Mutating a nanobody against phosphomannomutase

The target is a eukaryotic phosphomannomutase: MTSRKSILYLFDVDGTLTKPRQVITEELKKFLLDDVKSKVTVGLVSGSDYAKIAEQMDGAEVAAKFDYVFCENGVVYYRNGKLISSESILSHLGEKLLQRVINFSLGYMSKIELPAKRGNFVEFRSSMINICPVGRSCSQAERDEFVKYDSIHSIRQKFVDSLKTEFEGSGLTFALGGQISVDVFPTGWDKTYCLNHVADQHFEQIHFFGDKTMAGGNDYEIYNDPRTVGHKVTSPDDTKEQVVRSLNIQ

The starting nanobody, numbered sequentially along its chain: EVQLVESGGGLVQPGGSLRLSCAASGFTLILGNMSWVRQAPGKGLEWVATINPDSNDIDYVDSVKGRFTISRDNAKKSLYLQMNSLRAEDTAVYYCARYSRVKKEIYYRGQGTLVTVSS

Predicted starting complex, target first:
């Protein structure tokens, strides 16, 4: 069996370790921290910031027990509870380009009709911009209705296509985010960014577990990266089941 | 050093079947997503099929759907391609590969095995 230090298990959080927007169950938390961590190095990688990851992991103290916490795809990076590095889209892209993206997006969204439109259409983060046609302040029922509407009318995909055309050559990538939004970020700032932080550790195997592995999904790049052993999961229970099988294969 | 060795190619009539095999040797690198890619005479590289480590995420190029089946045996470090209802346009050198569909790049491959579909 390969030693714990030579194998890294990386987990997406939302939909993989938690149900969407929910807190990790006590059972899965204990499994990861008591059983899995005793056998391999464990880390988290998420498009979310540290506060959101900590909330979903049932507290900052729990999040700190993971060997790596890659926030915002690894653009903000913690090791054993200590902040190691961070970057920002403002310093990388500049205010002028960021305003062009925001203004274009607001203009585009003003011209589409949806079952509902609420508030918080643009959420500016340090490593990306999250753009949400229905508005992030919508209720759960309004979210579910948008998801259904989007599955029929391809609202988000058409939006992504329009963004790609408008900003061709600007060094930007556009991807579906979550169930109701589109993410805008510098090309290369997907979850594979985090792999650069562990290159000097020379892990013999890097396993990645995620649920949005399809083209355009948040996990697509890291799942398909030749540096990883990609595992497609459908739920936190499926994640546990697959980790048990993966550890027995070694 | 990782080595991938393809086998099972040959001459077959249209409508026939072949089963390609790929054996990995050296290290345990056939644990990730694995693909078959092919190169027809005078043509560029074409991705054919991909299978993930758990065999729960499988995809094919449209031209082979329903005719080809990719599979793997992780214990034997082997990858397979069952090819049925072969057509002349399936004639190519077939490679077992670590292939990125995102970057459209081969990271590892073997020497390939030739499949010729001809009357």
């Amino acid at each position: 069996m390969t030693s714990r230090k030579s194998i890294l298990y990386l987990f997406d959080v939302d939909g993989t370790l938690t149900k969407p927007r929910q807190v990790i169950t006590e059972e899965l938390k204990k499994f990861l921290l008591d059983d899995v961590k005793s056998k391999v190095t464990v880390g988290l990688v998420s498009g979310s910031d540290y506060a959101k990851i900590a909330e979903q992991m049932d507290g900052a103290e729990v999040a700190a027990k993971f060997d790596y916490v890659f926030c915002e795809n690894g653009v903000v990076y913690y090791r054993n509870g200590k902040l190691i590095s961070s970057e920002s889209i403002l310093s990388h892209l500049g205010e002028k380009l960021l305003q062009r993206v925001i203004n274009f997006s607001l203009g585009y969204m003003s011209k589409i009709e949806l079952p509902a439109k609420r508030g918080n259409f643009v959420e500016f983060r340090s490593s990306m911009i999250n753009i949400c046609p229905v508005g992030r302040s919508c209720s759960q029922a309004e979210r579910d209705e948008f998801v259904k509407y989007d599955s029929i009318h391809s609202i988000r995909q058409k939006f992504v296509d329009s963004l790609k055309t408008e900003f061709e050559g600007s060094g930007l990538t556009f991807a579906l985010g979550g169930q109701i939004s589109v993410d805008v970020f510098p090309t290369g700032w997907d979850k594979t960014y985090c792999l650069n932080h562990v290159a000097d550790q020379h892990f013999e195997q890097i396993h990645f577990f995620g649920d949005k592995t399809m083209a355009g999904g948040n996990d697509y790049e890291i799942y398909n990266d030749p540096r990883t052993v990609g595992h497609k999961v459908t739920s936190p229970d499926d994640t546990k089941e697959q980790v048990v099988r993966s550890l027995n294969i070694q | 050093e990782v080595q991938l060795v393809e086998s099972g190619g040959g001459l077959v009539q249209p409508g026939g079947s072949l089963r390609l095999s790929c054996a990995a040797s050296g290290f345990t690198l056939i644990l990730g997503n694995m693909s078959w890619v092919r190169q027809a005479p005078g043509k560029g590289l074409e991705w054919v099929a991909t299978i993930n480590p758990d065999s729960n995420d499988i995809d094919y190029v449209d031209s082979v759907k329903g005719r080809f089946t990719i599979s793997r045996d992780n214990a034997k470090k082997s990858l397979y391609l069952q090819m049925n209802s072969l057509r002349a346009e399936d004639t190519a050198v077939y490679y077992c590969a670590r292939y990125s569909r995102v970057k459209k790049e081969i990271y590892y491959r073997g020497q390939g095995t030739l499949v010729t579909v001809s009357s």

Every structure and binding outcome here is predicted by computation, and none is measured.

Round 1. Q: What comes of mutating the nanobody's asparagine 56 to tyrosine and serine 100 to valine? Asn56 in CDR2 hydrogen-bonds to the backbone of target Lys232, and Ser100 in CDR3 grazes target Asn224.

A: Predicted affinity falls sharply, and the starting design remains the reference, the best so far. The variant cannot be placed reliably, and neither mutation can be blamed alone.

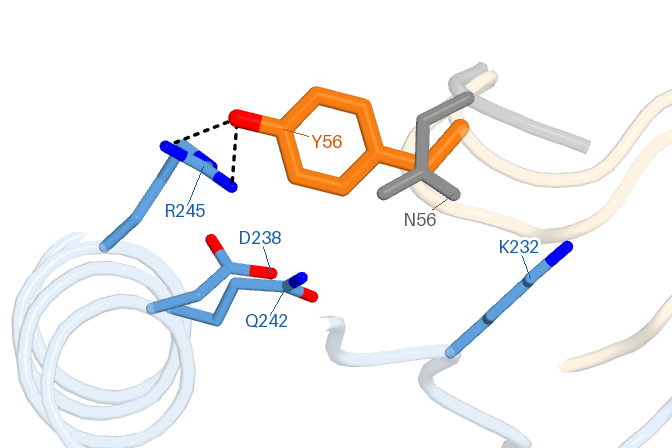
Asparagine 56 to tyrosine near target Lys232 and Gln242, with the old side chain gray, the new one orange and target residues blue. These views use one predicted model apiece and draw its polar contacts as dashes; the description keeps to bonds found in a majority of the models.

Round 2. Q: What about asparagine 52 to histidine with aspartate 57 to isoleucine? Both CDR2 residues hydrogen-bond to target Tyr223, and Asp57 also rests against that tyrosine and target Lys232.

A: The calculation strongly disfavors the pair and finds no dependable binding arrangement. Disrupted hydrogen bonding around Tyr223 is a plausible cause.

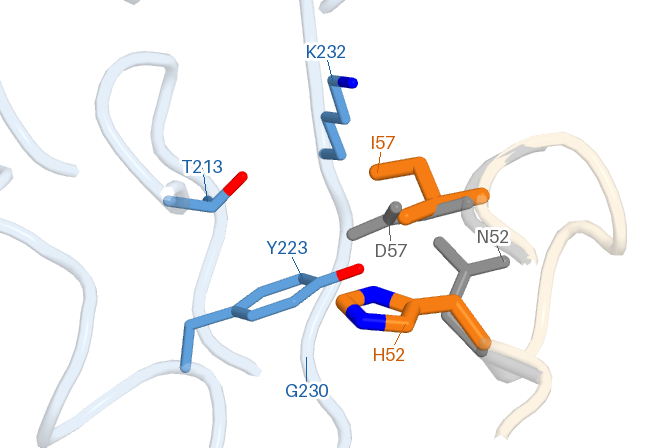
Asparagine 52 to histidine and aspartate 57 to isoleucine, overlaid on the earlier pose near target Tyr223 and Lys232.

Round 3. Q: How does serine 100 to asparagine fare? The serine only brushes target Asn224.

A: Predicted affinity rises, and Asn100 enters the reference. It lies against target Pro226, suggesting that the longer side chain reaches surface that serine cannot.

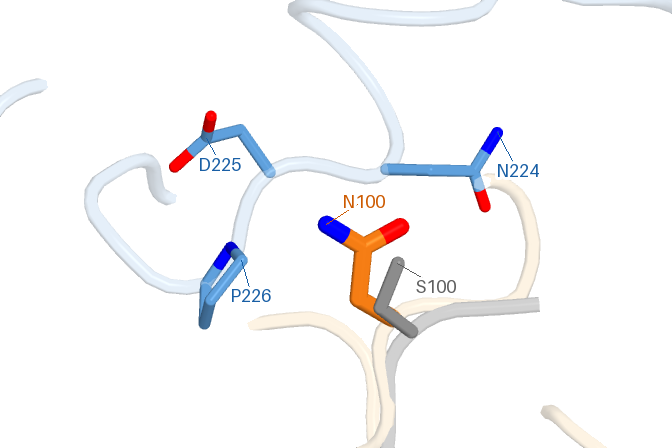
Serine 100 to asparagine, with target Asn224, Asp225 and Pro226.

Round 4. Q: What follows from leucine 31 to phenylalanine and glycine 32 to phenylalanine in CDR1? Leu31 contacts target Val229, while Gly32 skims target Thr228 and Val229.

A: By the model, this variant is far less likely to bind, and its placement is uncertain. The rings may crowd the target's strand, though their separate effects are unknown.

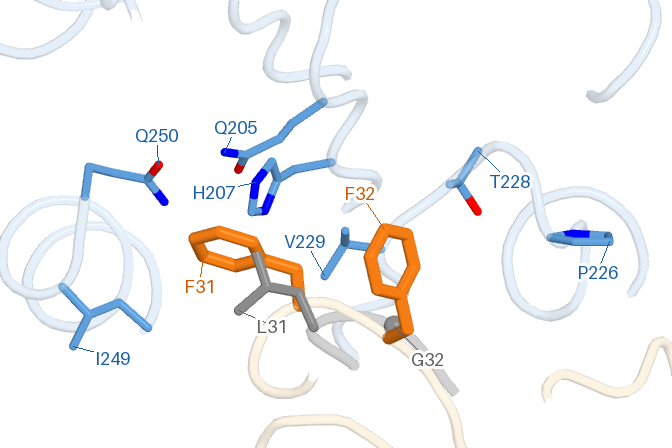
Leucine 31 and glycine 32 each to phenylalanine, with target Gln205, Thr228 and Val229.

Round 5. Q: What does asparagine 56 to glutamate do? Asn56 forms a hydrogen bond with the target backbone at Lys232.

A: It is heavily disfavored by the calculation, with no trustworthy complex to inspect. The backbone bond may need a short amide, which would also fit the tyrosine result in round 1.

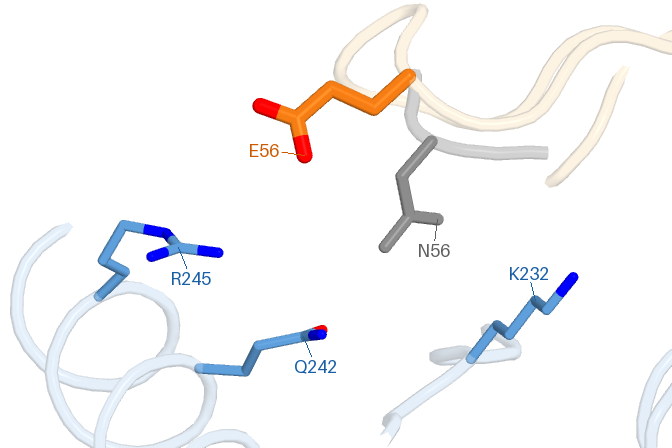
Asparagine 56 to glutamate, with target Lys232, Gln242 and Arg245.

Round 6. Q: And aspartate 57 to arginine? Asp57 hydrogen-bonds to target Tyr223 and sits against both it and target Lys232.

A: Predicted affinity falls steeply, and the model settles on no clear pose. A long, positive side chain probably suits the lysine's neighborhood much less than a short, negative one.

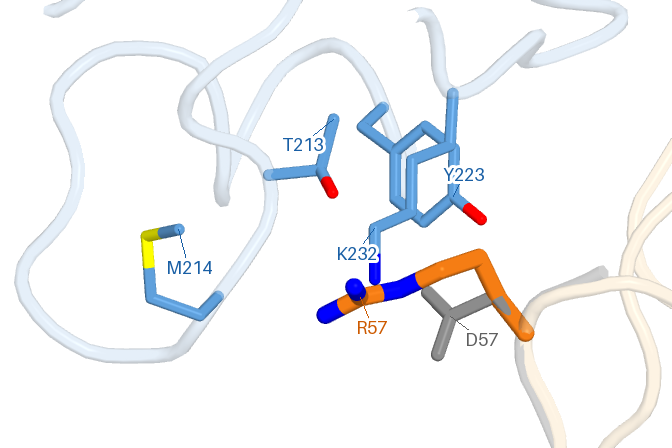
Aspartate 57 to arginine, overlaid on the earlier pose near target Tyr223 and Lys232.

Round 7. Q: What is the effect of proline 53 to valine? This CDR2 proline lies against target Val229 and Gly230.

A: The calculation favors it, so Val53 joins Asn100 in the reference. Valine keeps the Val229 contact and meets target His231 in place of Gly230. Its branched side chain may fit this strand more closely.

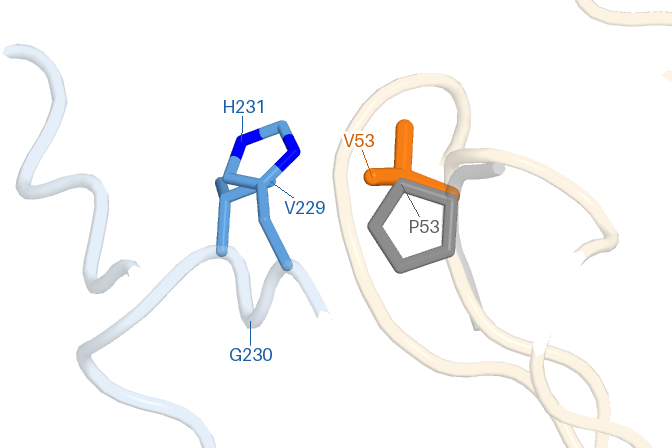
Proline 53 to valine, with target Val229, Gly230 and His231.

Round 8. Q: How do asparagine 52 to methionine and aspartate 54 to glutamate fare together? Asn52 hydrogen-bonds to target Tyr223, and Asp54 to target His231.

A: The variant is less likely to bind, by the model. Met52 leans on Tyr223 without the hydrogen bond, and Glu54 only grazes target His231 and Gln242. Nanobody Arg101 gains a hydrogen bond to target Asn224, but Val53 loses His231, and Asn56 and Asp57 lose their hold on target Lys232. The longer side chains may together displace CDR2.

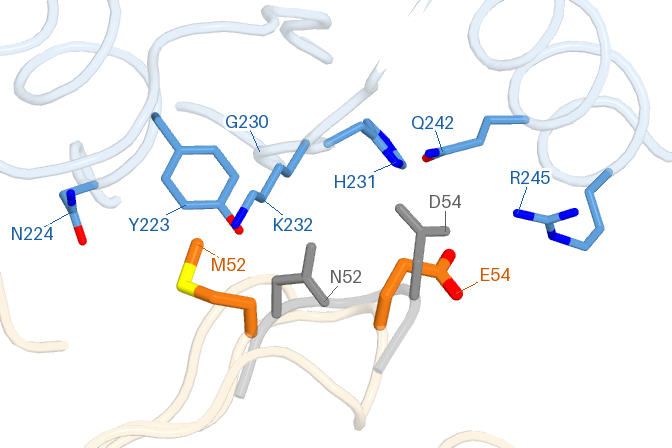
Asparagine 52 to methionine and aspartate 54 to glutamate, with target Tyr223, His231 and Gln242.

Round 9. Q: What about lysine 104 to glycine? This CDR3 lysine has no lasting contact with the target.

A: Predicted affinity is essentially unchanged, and the reference keeps Lys104. Glycine makes no stable contact either, which probably explains the indifference.

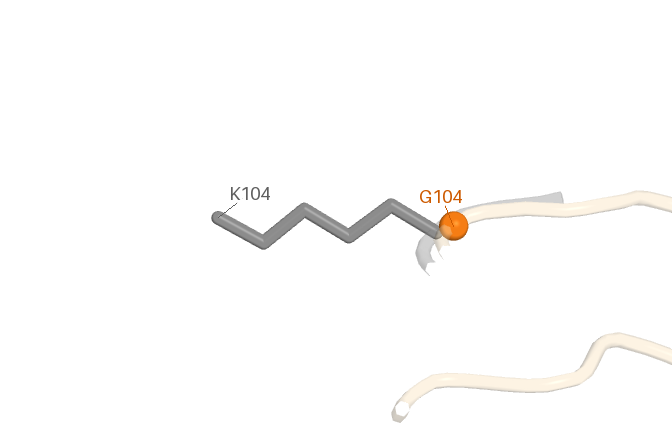
Lysine 104 to glycine, with no target residue near enough to draw.

Round 10. Q: What happens when valine 102 to alanine accompanies lysine 104 to glycine? Val102 in CDR3 touches the target's helical Tyr220, Glu221 and Asn224, while Lys104 has no regular partner.

A: Predicted affinity rises, and both mutations pass into the reference. Ala102 retains Tyr220 and Glu221, and Gly104 stays unengaged. Since Gly104 alone is neutral, the gain likely comes from alanine or the combination, perhaps because a smaller side chain fits more easily against the helix.

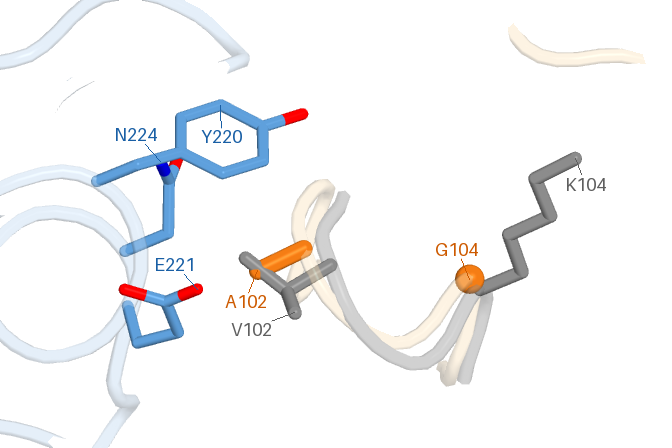
Valine 102 to alanine and lysine 104 to glycine, with target Tyr220, Glu221 and Asn224.

Round 11. Q: What does asparagine 100 to leucine do? In the current reference, Asn100 rests against target Asn224 and Pro226.

A: The calculation disfavors it. Leu100 keeps only Pro226, while nanobody Leu31 loses target Gln205 and Val229, and nanobody Asn33 loses its bond to the backbone of target Tyr223. Leucine is similar in size, so the amide's polarity or flat shape may help seat the neighboring loop.

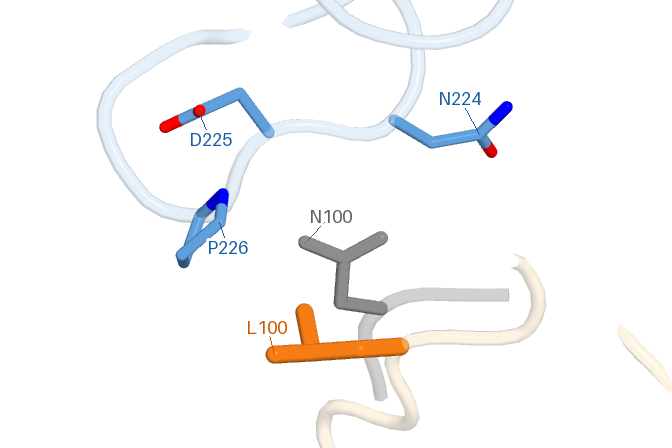
Asparagine 100 to leucine, with target Asn224, Asp225 and Pro226.

Round 12. Q: And asparagine 100 to serine, which returns the starting residue to this spot against target Asn224 and Pro226?

A: Predicted affinity falls, so Asn100 stays. Serine makes no persistent contact, nanobody Arg98 loses its bond to the Pro226 backbone, and Ala102 parts from target Glu221. As round 3 suggests, serine seems too short.

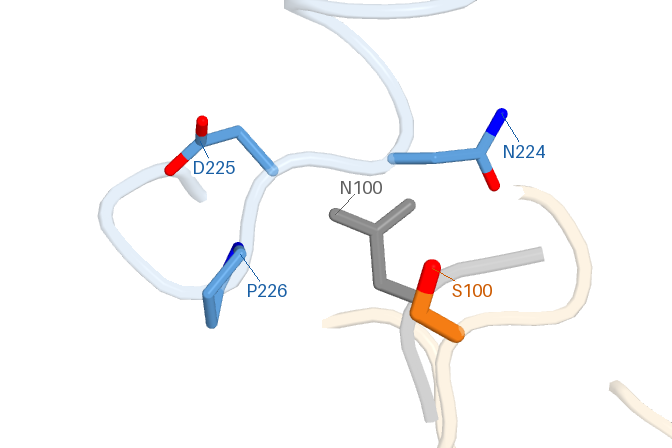
Asparagine 100 to serine, with target Asn224, Asp225 and Pro226.

Round 13. Q: How does asparagine 33 to phenylalanine fare? Asn33 in CDR1 hydrogen-bonds to target Asn224 and to the backbone of target Tyr223.

A: Binding becomes far less likely, by the model. Phe33 touches both residues but bonds to neither. Nanobody Arg101 and Ala102 gain contact with Asn224, while Asp57 loses target Lys232 and Ala102 loses target Glu221. A nonpolar ring apparently cannot make up for the hydrogen bonds.

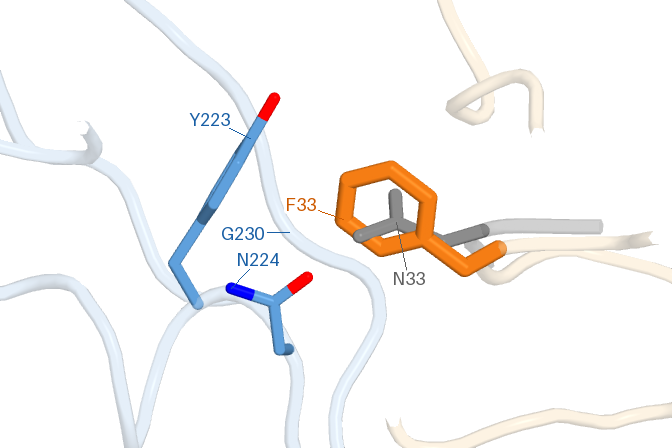
Asparagine 33 to phenylalanine, with target Tyr223, Asn224 and Gly230.

Round 14. Q: What comes of leucine 31 to aspartate? Leu31 lies against target Gln205 and Val229.

A: The calculation shows no real preference, and Leu31 stays. Asp31 keeps only the Val229 contact, suggesting that neither Gln205 nor a hydrophobic side chain is essential here.

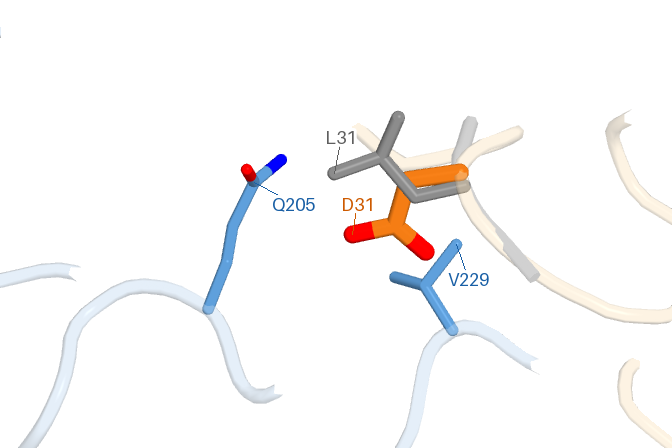
Leucine 31 to aspartate, with target Gln205 and Val229.

Round 15. Q: What about asparagine 33 to glutamine, lengthening the amide that bonds to target Asn224 and the Tyr223 backbone?

A: Predicted affinity holds about level, leaving the reference as it is. Gln33 keeps only the Asn224 bond, and nanobody Leu31 loses target Val229. Retaining part of the hydrogen bonding may be enough.

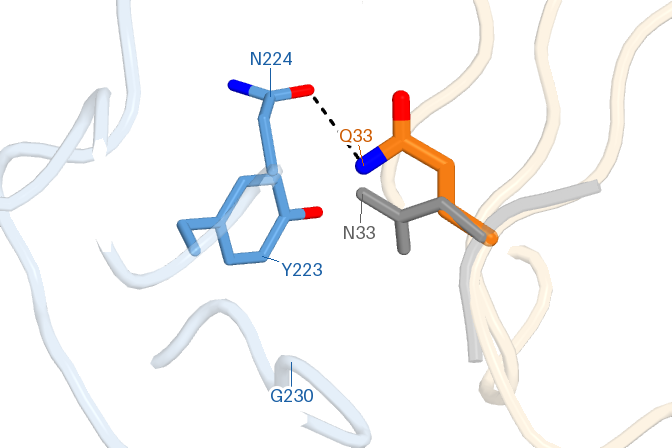
Asparagine 33 to glutamine, with target Tyr223, Asn224 and Gly230.

Round 16. Q: What follows from asparagine 33 to histidine, again replacing the partner of target Asn224 and the Tyr223 backbone?

A: By the model, binding is about as likely as before, and Asn33 is retained. His33 keeps the backbone bond and nestles against target Tyr223, Asn224 and Gly230. A ring can evidently fit, so phenylalanine's drawback is probably its inability to hydrogen-bond, perhaps with its extra bulk.

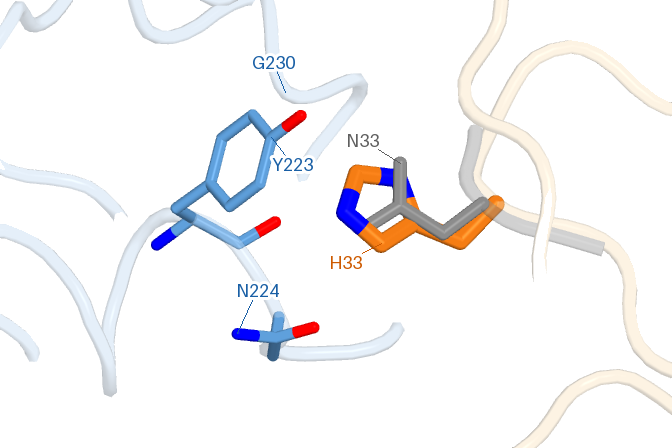
Asparagine 33 to histidine, with target Tyr223, Asn224 and Gly230.

The best design overall is the reference from round 10, which the calculation strongly favors over the start. It carries proline 53 to valine, serine 100 to asparagine, valine 102 to alanine and lysine 104 to glycine.

Its sequence: EVQLVESGGGLVQPGGSLRLSCAASGFTLILGNMSWVRQAPGKGLEWVATINVDSNDIDYVDSVKGRFTISRDNAKKSLYLQMNSLRAEDTAVYYCARYNRAKGEIYYRGQGTLVTVSS

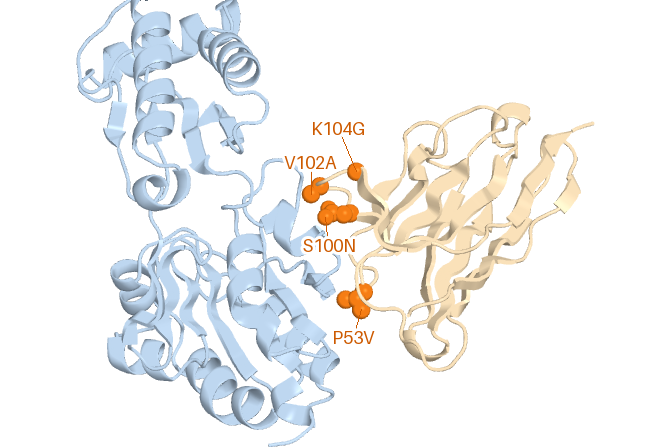
The final complex, with the target pale blue, the nanobody pale orange and side chains that differ from the start as orange spheres.

The predictions favor a binder that meets the target from Tyr220 to Lys232 with mostly compact side chains. In CDR2, the short, polar Asn52, Asp54, Asn56 and Asp57 hydrogen-bond to target Tyr223, His231 and the Lys232 backbone, while valine at 53 suits the strand. In CDR1, position 33 appears to need a side chain that can hydrogen-bond, whether asparagine, glutamine or histidine. CDR3 does best with asparagine at 100 and, alongside Gly104, alanine at 102. Its Arg98 and Tyr107 engage the target loop around Pro226, and its Arg101 backbone bonds to target Tyr220, though these positions go untested.

Binder position 31 tolerates aspartate, and 104 tolerates glycine. The predictions argue against longer or charge-reversed replacements for the polar CDR2 residues, phenylalanine at 33 or at 31 and 32 together, and serine or leucine at 100.